Designing a minibinder against a NUDIX hydrolase

Our target is a NUDIX hydrolase, from a family of enzymes that typically cleave nucleoside diphosphate derivatives.

Target sequence: MTKMKSEKLKKIKMPVLVVSAFIKKDNKFLLTFDPKFEFWRVPGGKPKFGEKIEDALKREIKEELGVEISIDKFLGFGQDIVTPWRKVIGSRLILYFECHIISGEIKKSKEVADFAWLTLKEIKKHKNLEPAMLDFFKRFNFKNKF

Starting binder: MLSEDELLEIFRKLMDQAIQVVLDKFFPDGDTSTPSLDEVQDFVEKIQRAMKDSFKRFDRLLRAYERSR

Computed backbone of the complex, before any changes:
Amino acid sequence: MTKMKSEKLKKIKMPVLVVSAFIKKDNKFLLTFDPKFEFWRVPGGKPKFGEKIEDALKREIKEELGVEISIDKFLGFGQDIVTPWRKVIGSRLILYFECHIISGEIKKSKEVADFAWLTLKEIKKHKNLEPAMLDFFKRFNFKNKF
Amino acid sequence: MLSEDELLEIFRKLMDQAIQVVLDKFFPDGDTSTPSLDEVQDFVEKIQRAMKDSFKRFDRLLRAYERSR
Repeated sequence: MTKMKSEKLKKIKMPVLVVSAFIKKDNKFLLTFDPKFEFWRVPGGKPKFGEKIEDALKREIKEELGVEISIDKFLGFGQDIVTPWRKVIGSRLILYFECHIISGEIKKSKEVADFAWLTLKEIKKHKNLEPAMLDFFKRFNFKNKF
Repeated sequence: MLSEDELLEIFRKLMDQAIQVVLDKFFPDGDTSTPSLDEVQDFVEKIQRAMKDSFKRFDRLLRAYERSR
């Protein structure tokens, strides 16, 4: 039974919704490194109970980067399956929005260990991207949304 | 016996199907126009419900498979 429990013990959790921001400055977007998942993504997080998606995104960006944003438009979504350091299998649906900074200076945080301003072309070929971002690029013609 | 990879692929397919059903409902006839932020907010609960329902279906199938081993 011990071997059997190990083989089936990865927990598959209830899928979660995430909202994430392509923060635009000139012709570049902010890409961030997530030390928990060990991949590059755009910043964002989960809405709280009863929280509107706009408020959730603004709150998460303030928490992660220390800046205030305005949300310009919905870009699309991506889906992935991730296994964080607890060895739990999670499914995520990530909604992507184009945004811009209205005040503040970007700061690193627990969720953002590194960051870079990159063109869309540079992001699409960037190493180790969040799988939901790759799925988003497949589902939506990025050039039609920008 | 299903491998971890096969279970993950089945799960991913079920989630993709649930999402596509919601998209077909809110963007019929292949409409490519970008929904407004209000429209996105309006369908978020339906997306979350579809994801939860697909997960419950997967969980039932997994439990049935485990019983039949």

The site is a largely hydrophobic sheet, including target L17, F74, F77, I81, L93 and F97, bordered by a loop from I12 to P15 and by helical residues such as I53 and R139. Our 69-residue binder lays two helices across it, the first spanning positions 4 to 23 at the interface and the second 37 to 58. All structures and effects here come from computation, and none from experiment.

Variant 1. With I19Y/Q41E/M51I, predicted affinity is essentially unchanged. In the first helix, the tyrosine keeps target F77 and also reaches Q79 and L93. In the second, the new side chains retain their predecessors' contacts, including the hydrogen bond from position 41 to the target I53 backbone. Binder L37, meanwhile, loses target I71. We keep the starting design.

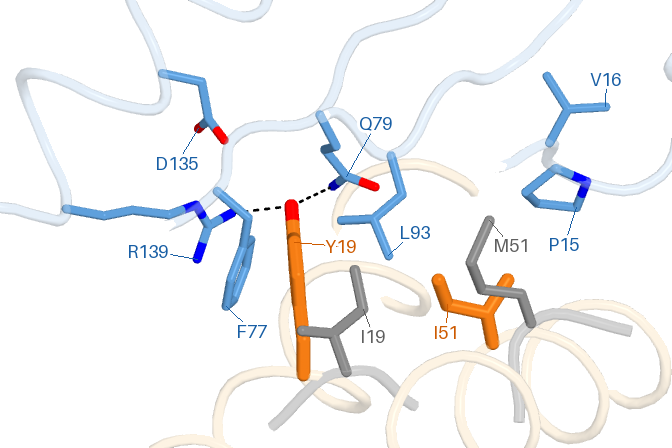
I19Y and M51I near target P15, F77, Q79 and L93, with old side chains gray, new ones orange and target residues blue. In every panel, a dashed line is a polar contact in that particular model; the description keeps to bonds found in a majority of the models.

Variant 2. D16S/F55Y leaves predicted affinity about level. Binder position 16 trades a salt bridge with target R139 for a hydrogen bond to Q79. Binder Y55 lies along the target's I12–P15 loop as the phenylalanine did, adding a hydrogen bond to the I12 backbone. A gain and a loss may be cancelling, and neither replacement is kept.

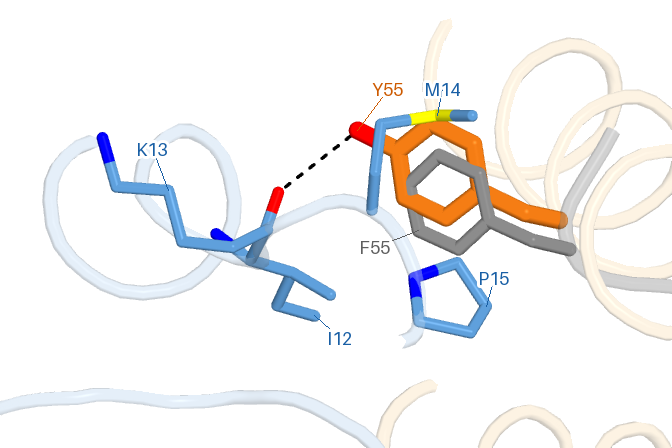
F55Y beside target I12, K13, M14 and P15.

Variant 3. Predicted affinity decreases with L8W/Q48W. Binder L8 had rested against target I81 and I89, and binder Q48 against L17. The variant has no reliable modelled placement, so we can only suspect that tryptophan is too bulky at one or both positions. The starting design stays.

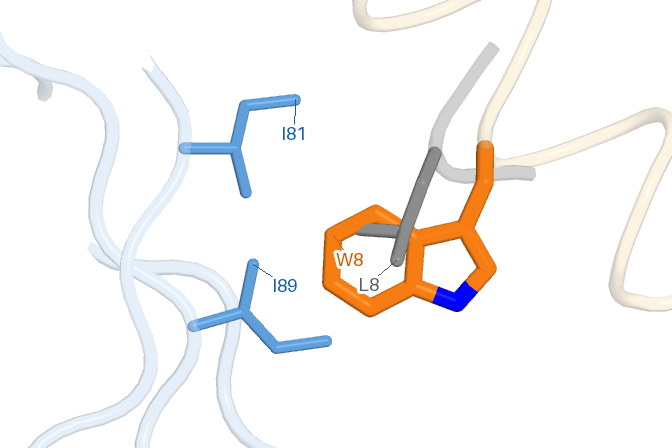
L8W near target I81 and I89, with the variant superimposed on the earlier pose.

Variant 4. Next comes Q20M/F43E/F55Y, and predicted affinity increases. Binder position 20, previously without a stable contact, now sets a methionine against the ring of target F77. Y55 again hydrogen-bonds to the target I12 backbone, while position 43 stays off the interface. Binder F27 gains target F140, though binder I47 slips from L93. We cannot divide the credit, and all three replacements enter the best design so far.

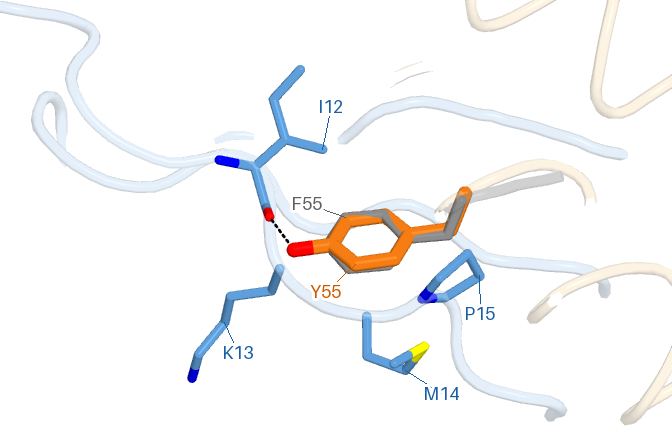
F55Y and the target loop from I12 to P15.

Variant 5. I47F/F58V brings a large decrease in predicted affinity. In the second helix, I47 only grazed target L17 and L93, while F58 covered target I12. No dependable complex emerges. A ring may not fit at 47, or valine may be too short at 58, so we drop both.

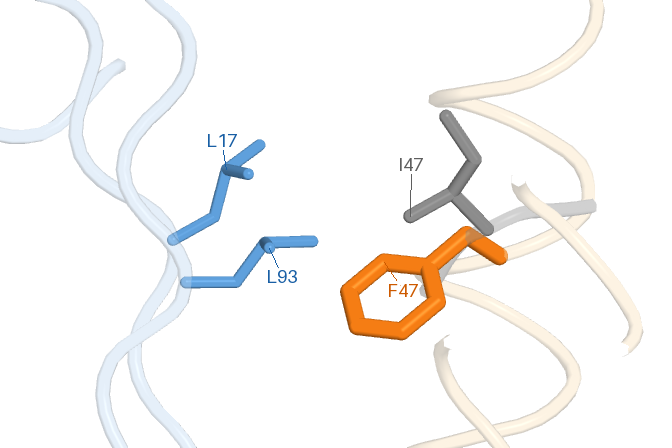
I47F with target L17 and L93.

Variant 6. For M15S/I47Y/K52L, predicted affinity decreases sharply. Binder M15 had packed on target P15, and binder K52 on target M14. The variant's position is uncertain, but serine removes hydrophobic bulk, and this is another aromatic at 47 accompanying a loss. Either could matter, as could the leucine, and none is retained.

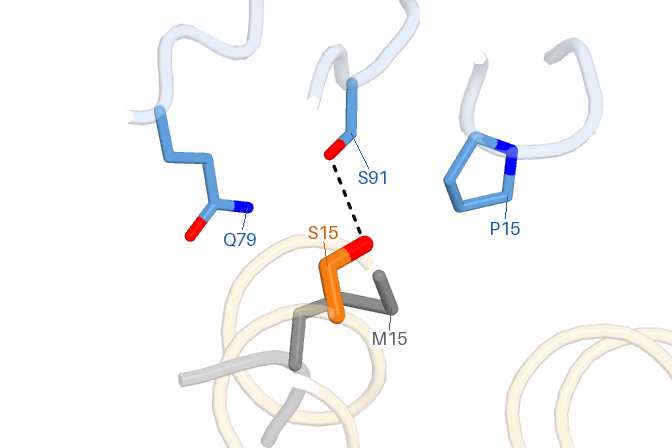
M15S near target P15, Q79 and S91.

Variant 7. Q41G/Y55M decreases predicted affinity greatly. Glycine gives up binder Q41's contacts with target K52 and I53, hydrogen bond included, and may also loosen the helix. Methionine at 55 touches only target M14, where tyrosine spanned the loop and bonded to its backbone. Both ends of the second helix seem to lose their hold, and we discard the pair.

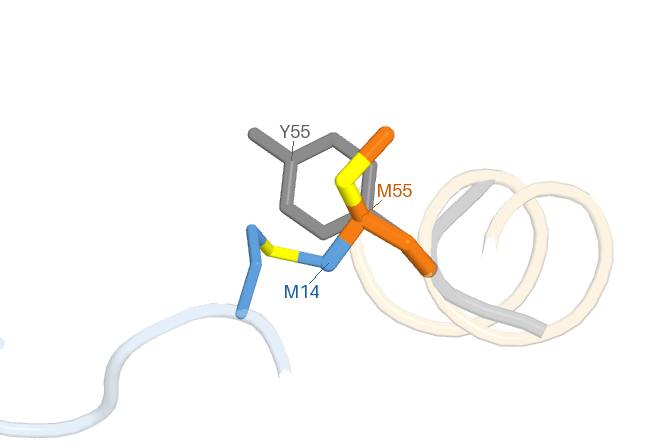
Y55M beside target M14, with the old binder superimposed on the new pose.

Variant 8. Predicted affinity increases when we introduce I47L/E66L. Binder L47 settles against target L93 and L95, where isoleucine made only glancing contact. Leucine branches farther from the backbone, which plausibly lets it reach the sheet without the bulk of a ring. L66 has no stable target contact, but binder M15 gains target Q79 and F27 gains G76. Both replacements join the best design so far.

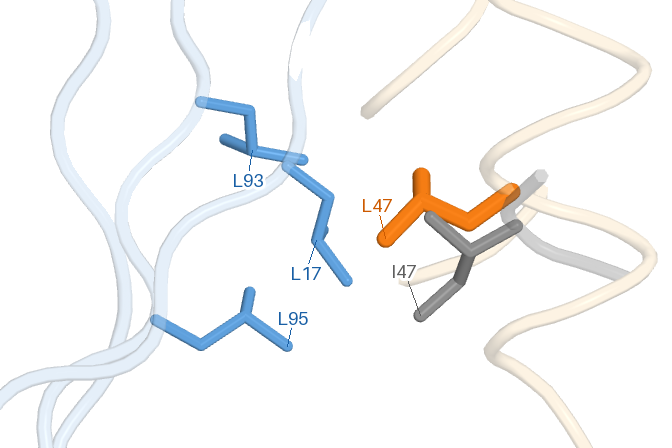
I47L among target L17, L93 and L95.

Variant 9. The pair Q41V/Y55L gives a steep decrease in predicted affinity. Neither new side chain can make the hydrogen bonds that binder Q41 and Y55 offered to the backbone of target I53 and I12. That is a plausible cause, although the variant cannot be placed with confidence. We keep Q41 and Y55.

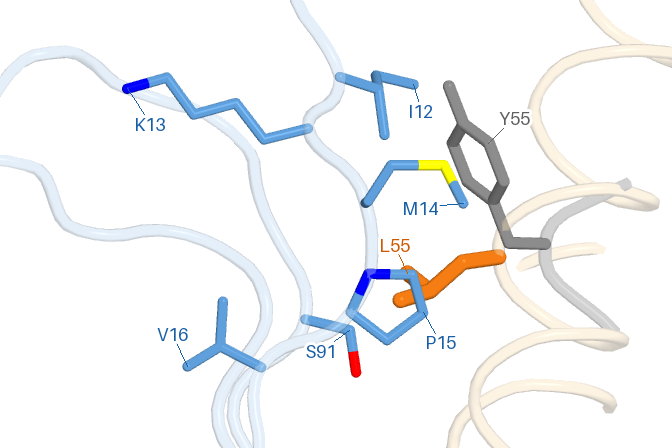
Y55L near target I12 through V16 and S91, with the variant overlaid on the earlier pose.

Variant 10. With E4D/L37N, predicted affinity decreases heavily. Binder E4 had a salt bridge with target K8, and binder L37, early in the second helix, nestled among target E54, I71 and F97. We get no trustworthy arrangement. Polar asparagine probably suits that mostly greasy patch poorly, and aspartate has less reach than glutamate. Both are dropped.

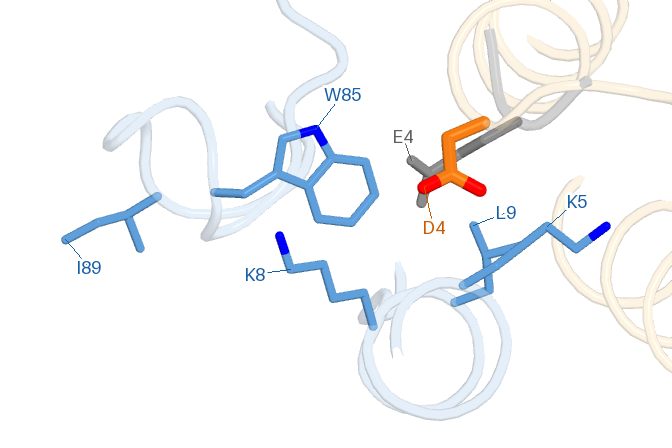
E4D near target K5, K8, L9, W85 and I89.

Variant 11. F27Y/M51W decreases predicted affinity. In the binder's connecting loop, F27 lay against target F74, G76, F77 and F140. Tyrosine keeps only F77 of these and hydrogen-bonds to R139. Binder W51 adds target L17, but the whole binder shifts, and binder V40 loses target I53. The new contacts apparently fail to repay the disturbed packing, so we keep neither replacement.

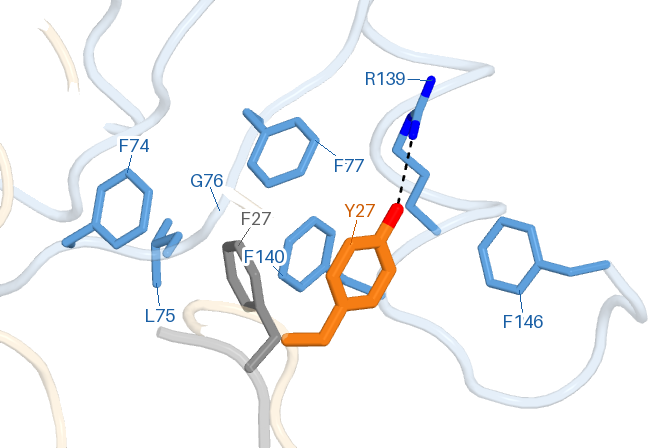
F27Y among target F74, G76, F77, R139 and F140.

Variant 12. Under R12F/S33G, predicted affinity increases. Binder R12 touched target I81 but sat close to R139, another positive charge. Phenylalanine removes that likely repulsion, packs on target Q79 and I81, and comes with a backbone hydrogen bond to Q79. G33 makes no lasting contact, yet its neighbour T32 now engages target F74 and K145, perhaps because the loop bends more freely. This becomes the best design so far.

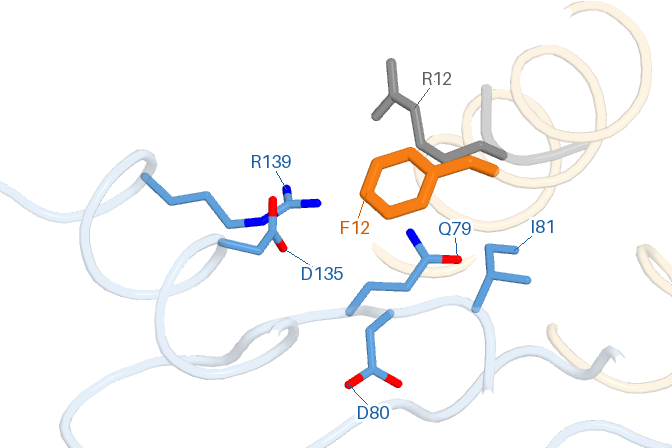
R12F near target Q79, I81 and R139.

Variant 13. Predicted affinity decreases strongly with E4D/G30N. Binder D4 keeps target L9 and adds K5 and a hydrogen bond to the S6 backbone, while loop position 30 remains out of contact. Farther off, binder F11 loses target I81, M15 loses Q79 and F27 loses G76. The local contacts do not explain the drop, though this looser packing might. We drop the pair.

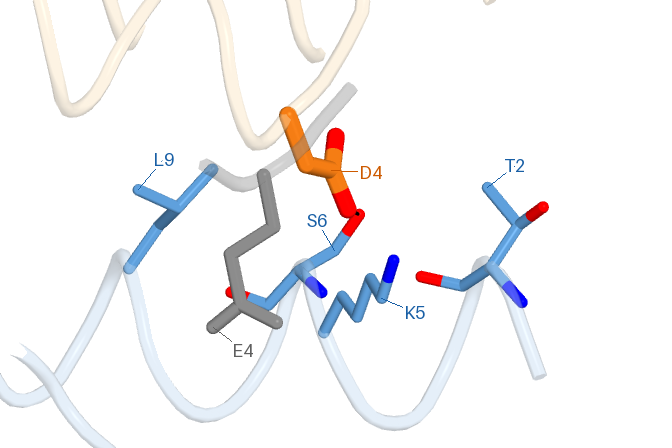
E4D near target K5, S6 and L9, with the old binder overlaid on the new pose.

Variant 14. We try E4D/M15Y/R67A and see a large decrease in predicted affinity. Binder D4 touches target K5 instead of L9, Y15 keeps target P15 and S91 but loses Q79, and position 67 stays clear of the target. The binder moves, pulling its F11 off target I81 and S91. Tyrosine may crowd the first helix, but E4D has also accompanied earlier losses. Nothing carries forward.

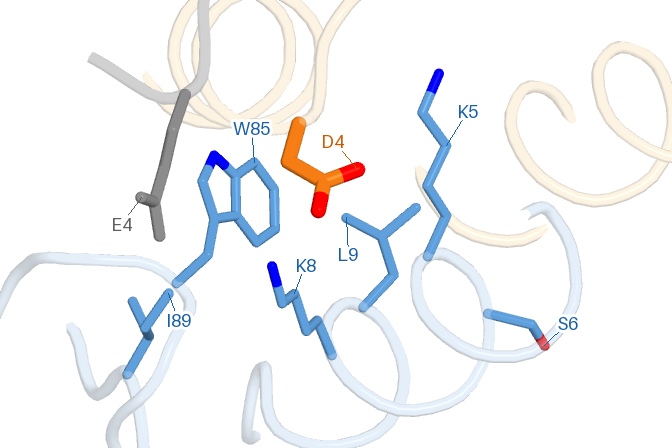
E4D with target K5, K8, L9 and I89 nearby.

Variant 15. E9D/T32G decreases predicted affinity. Binder position 9 has no stable contact either way. Binder T32, however, packed on target F74 and L75 and hydrogen-bonded to L75 and K145. Glycine keeps none of this, and binder D31 also lets go of K145. The loop's lost grip is the likelier cause, and we keep the previous design.

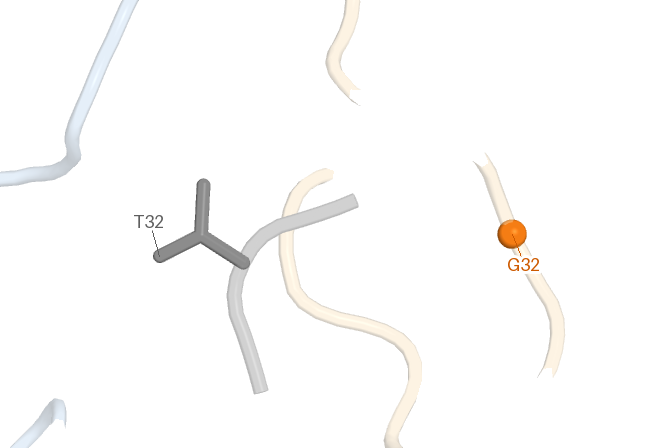
T32G, with the old binder superimposed on the new pose and no target residue near enough to draw.

Variant 16. For E4L/Y55I, the decrease in predicted affinity is large. Binder E4 had touched target L9, and Y55 had covered the I12–P15 loop. The modelled complex is too uncertain to read. Losing the ring at 55 again coincides with a severe drop, though position 4 may share the blame. Neither is kept.

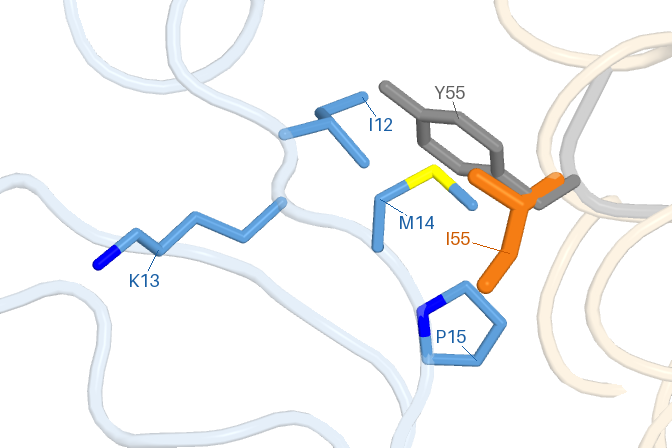
Y55I beside target I12 through P15, with the variant placed on the earlier pose.

Variant 17. F12I/T32G decreases predicted affinity markedly. The binder's new isoleucine holds target I81 but loses both the packing and the backbone hydrogen bond with Q79, and G32 again leaves the target. The drop exceeds that of variant 15, which shares T32G, suggesting that the ring at 12 contributes beyond removing a charge. We discard both.

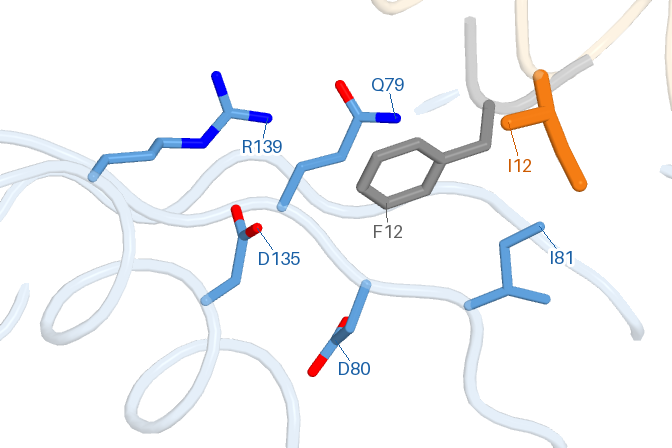
F12I near target Q79, I81 and R139.

The best design overall is variant 12, carrying R12F/Q20M/S33G/F43E/I47L/F55Y/E66L. Its predicted affinity is far above that of the start, and its interface is modelled with confidence.

Final binder: MLSEDELLEIFFKLMDQAIMVVLDKFFPDGDTGTPSLDEVQDEVEKLQRAMKDSYKRFDRLLRAYLRSR

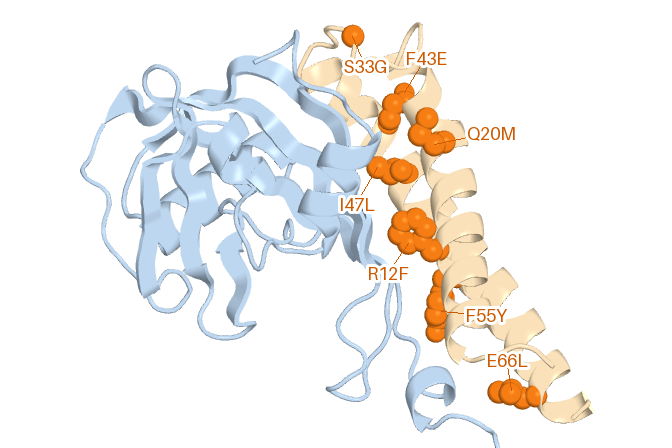
The final complex, with the target pale blue, the binder pale orange and side chains that differ from the start as orange spheres.

So what does this target want? Since replacements always came in groups, each preference is an inference. In the binder's first helix, the predictions favor a continuous hydrophobic face: L8, F11, F12 and M15 around target I81, I89, S91 and P15, then I19, M20 and L23 on F77. Near target R139, they favor a neutral ring at binder position 12, with D16 supplying a salt bridge. In the binder's loop, they favor F27 against the target's aromatic patch and T32 bonding to the strand at L75.

In the second helix, the predictions favor aliphatic side chains at 37, 40, 44, 47 and 51 over the target's sheet and I53, with leucine at 47. Position 41 suits glutamine or glutamate, hydrogen-bonding to the target I53 backbone, and position 55 suits an aromatic, preferably tyrosine, along the I12–P15 loop. They argue against tryptophan at binder 8, 48 or 51, rings at 47, small polar residues at 15 or 37, glycine at 32, loss of the ring at 55, and replacing E4 with aspartate or leucine.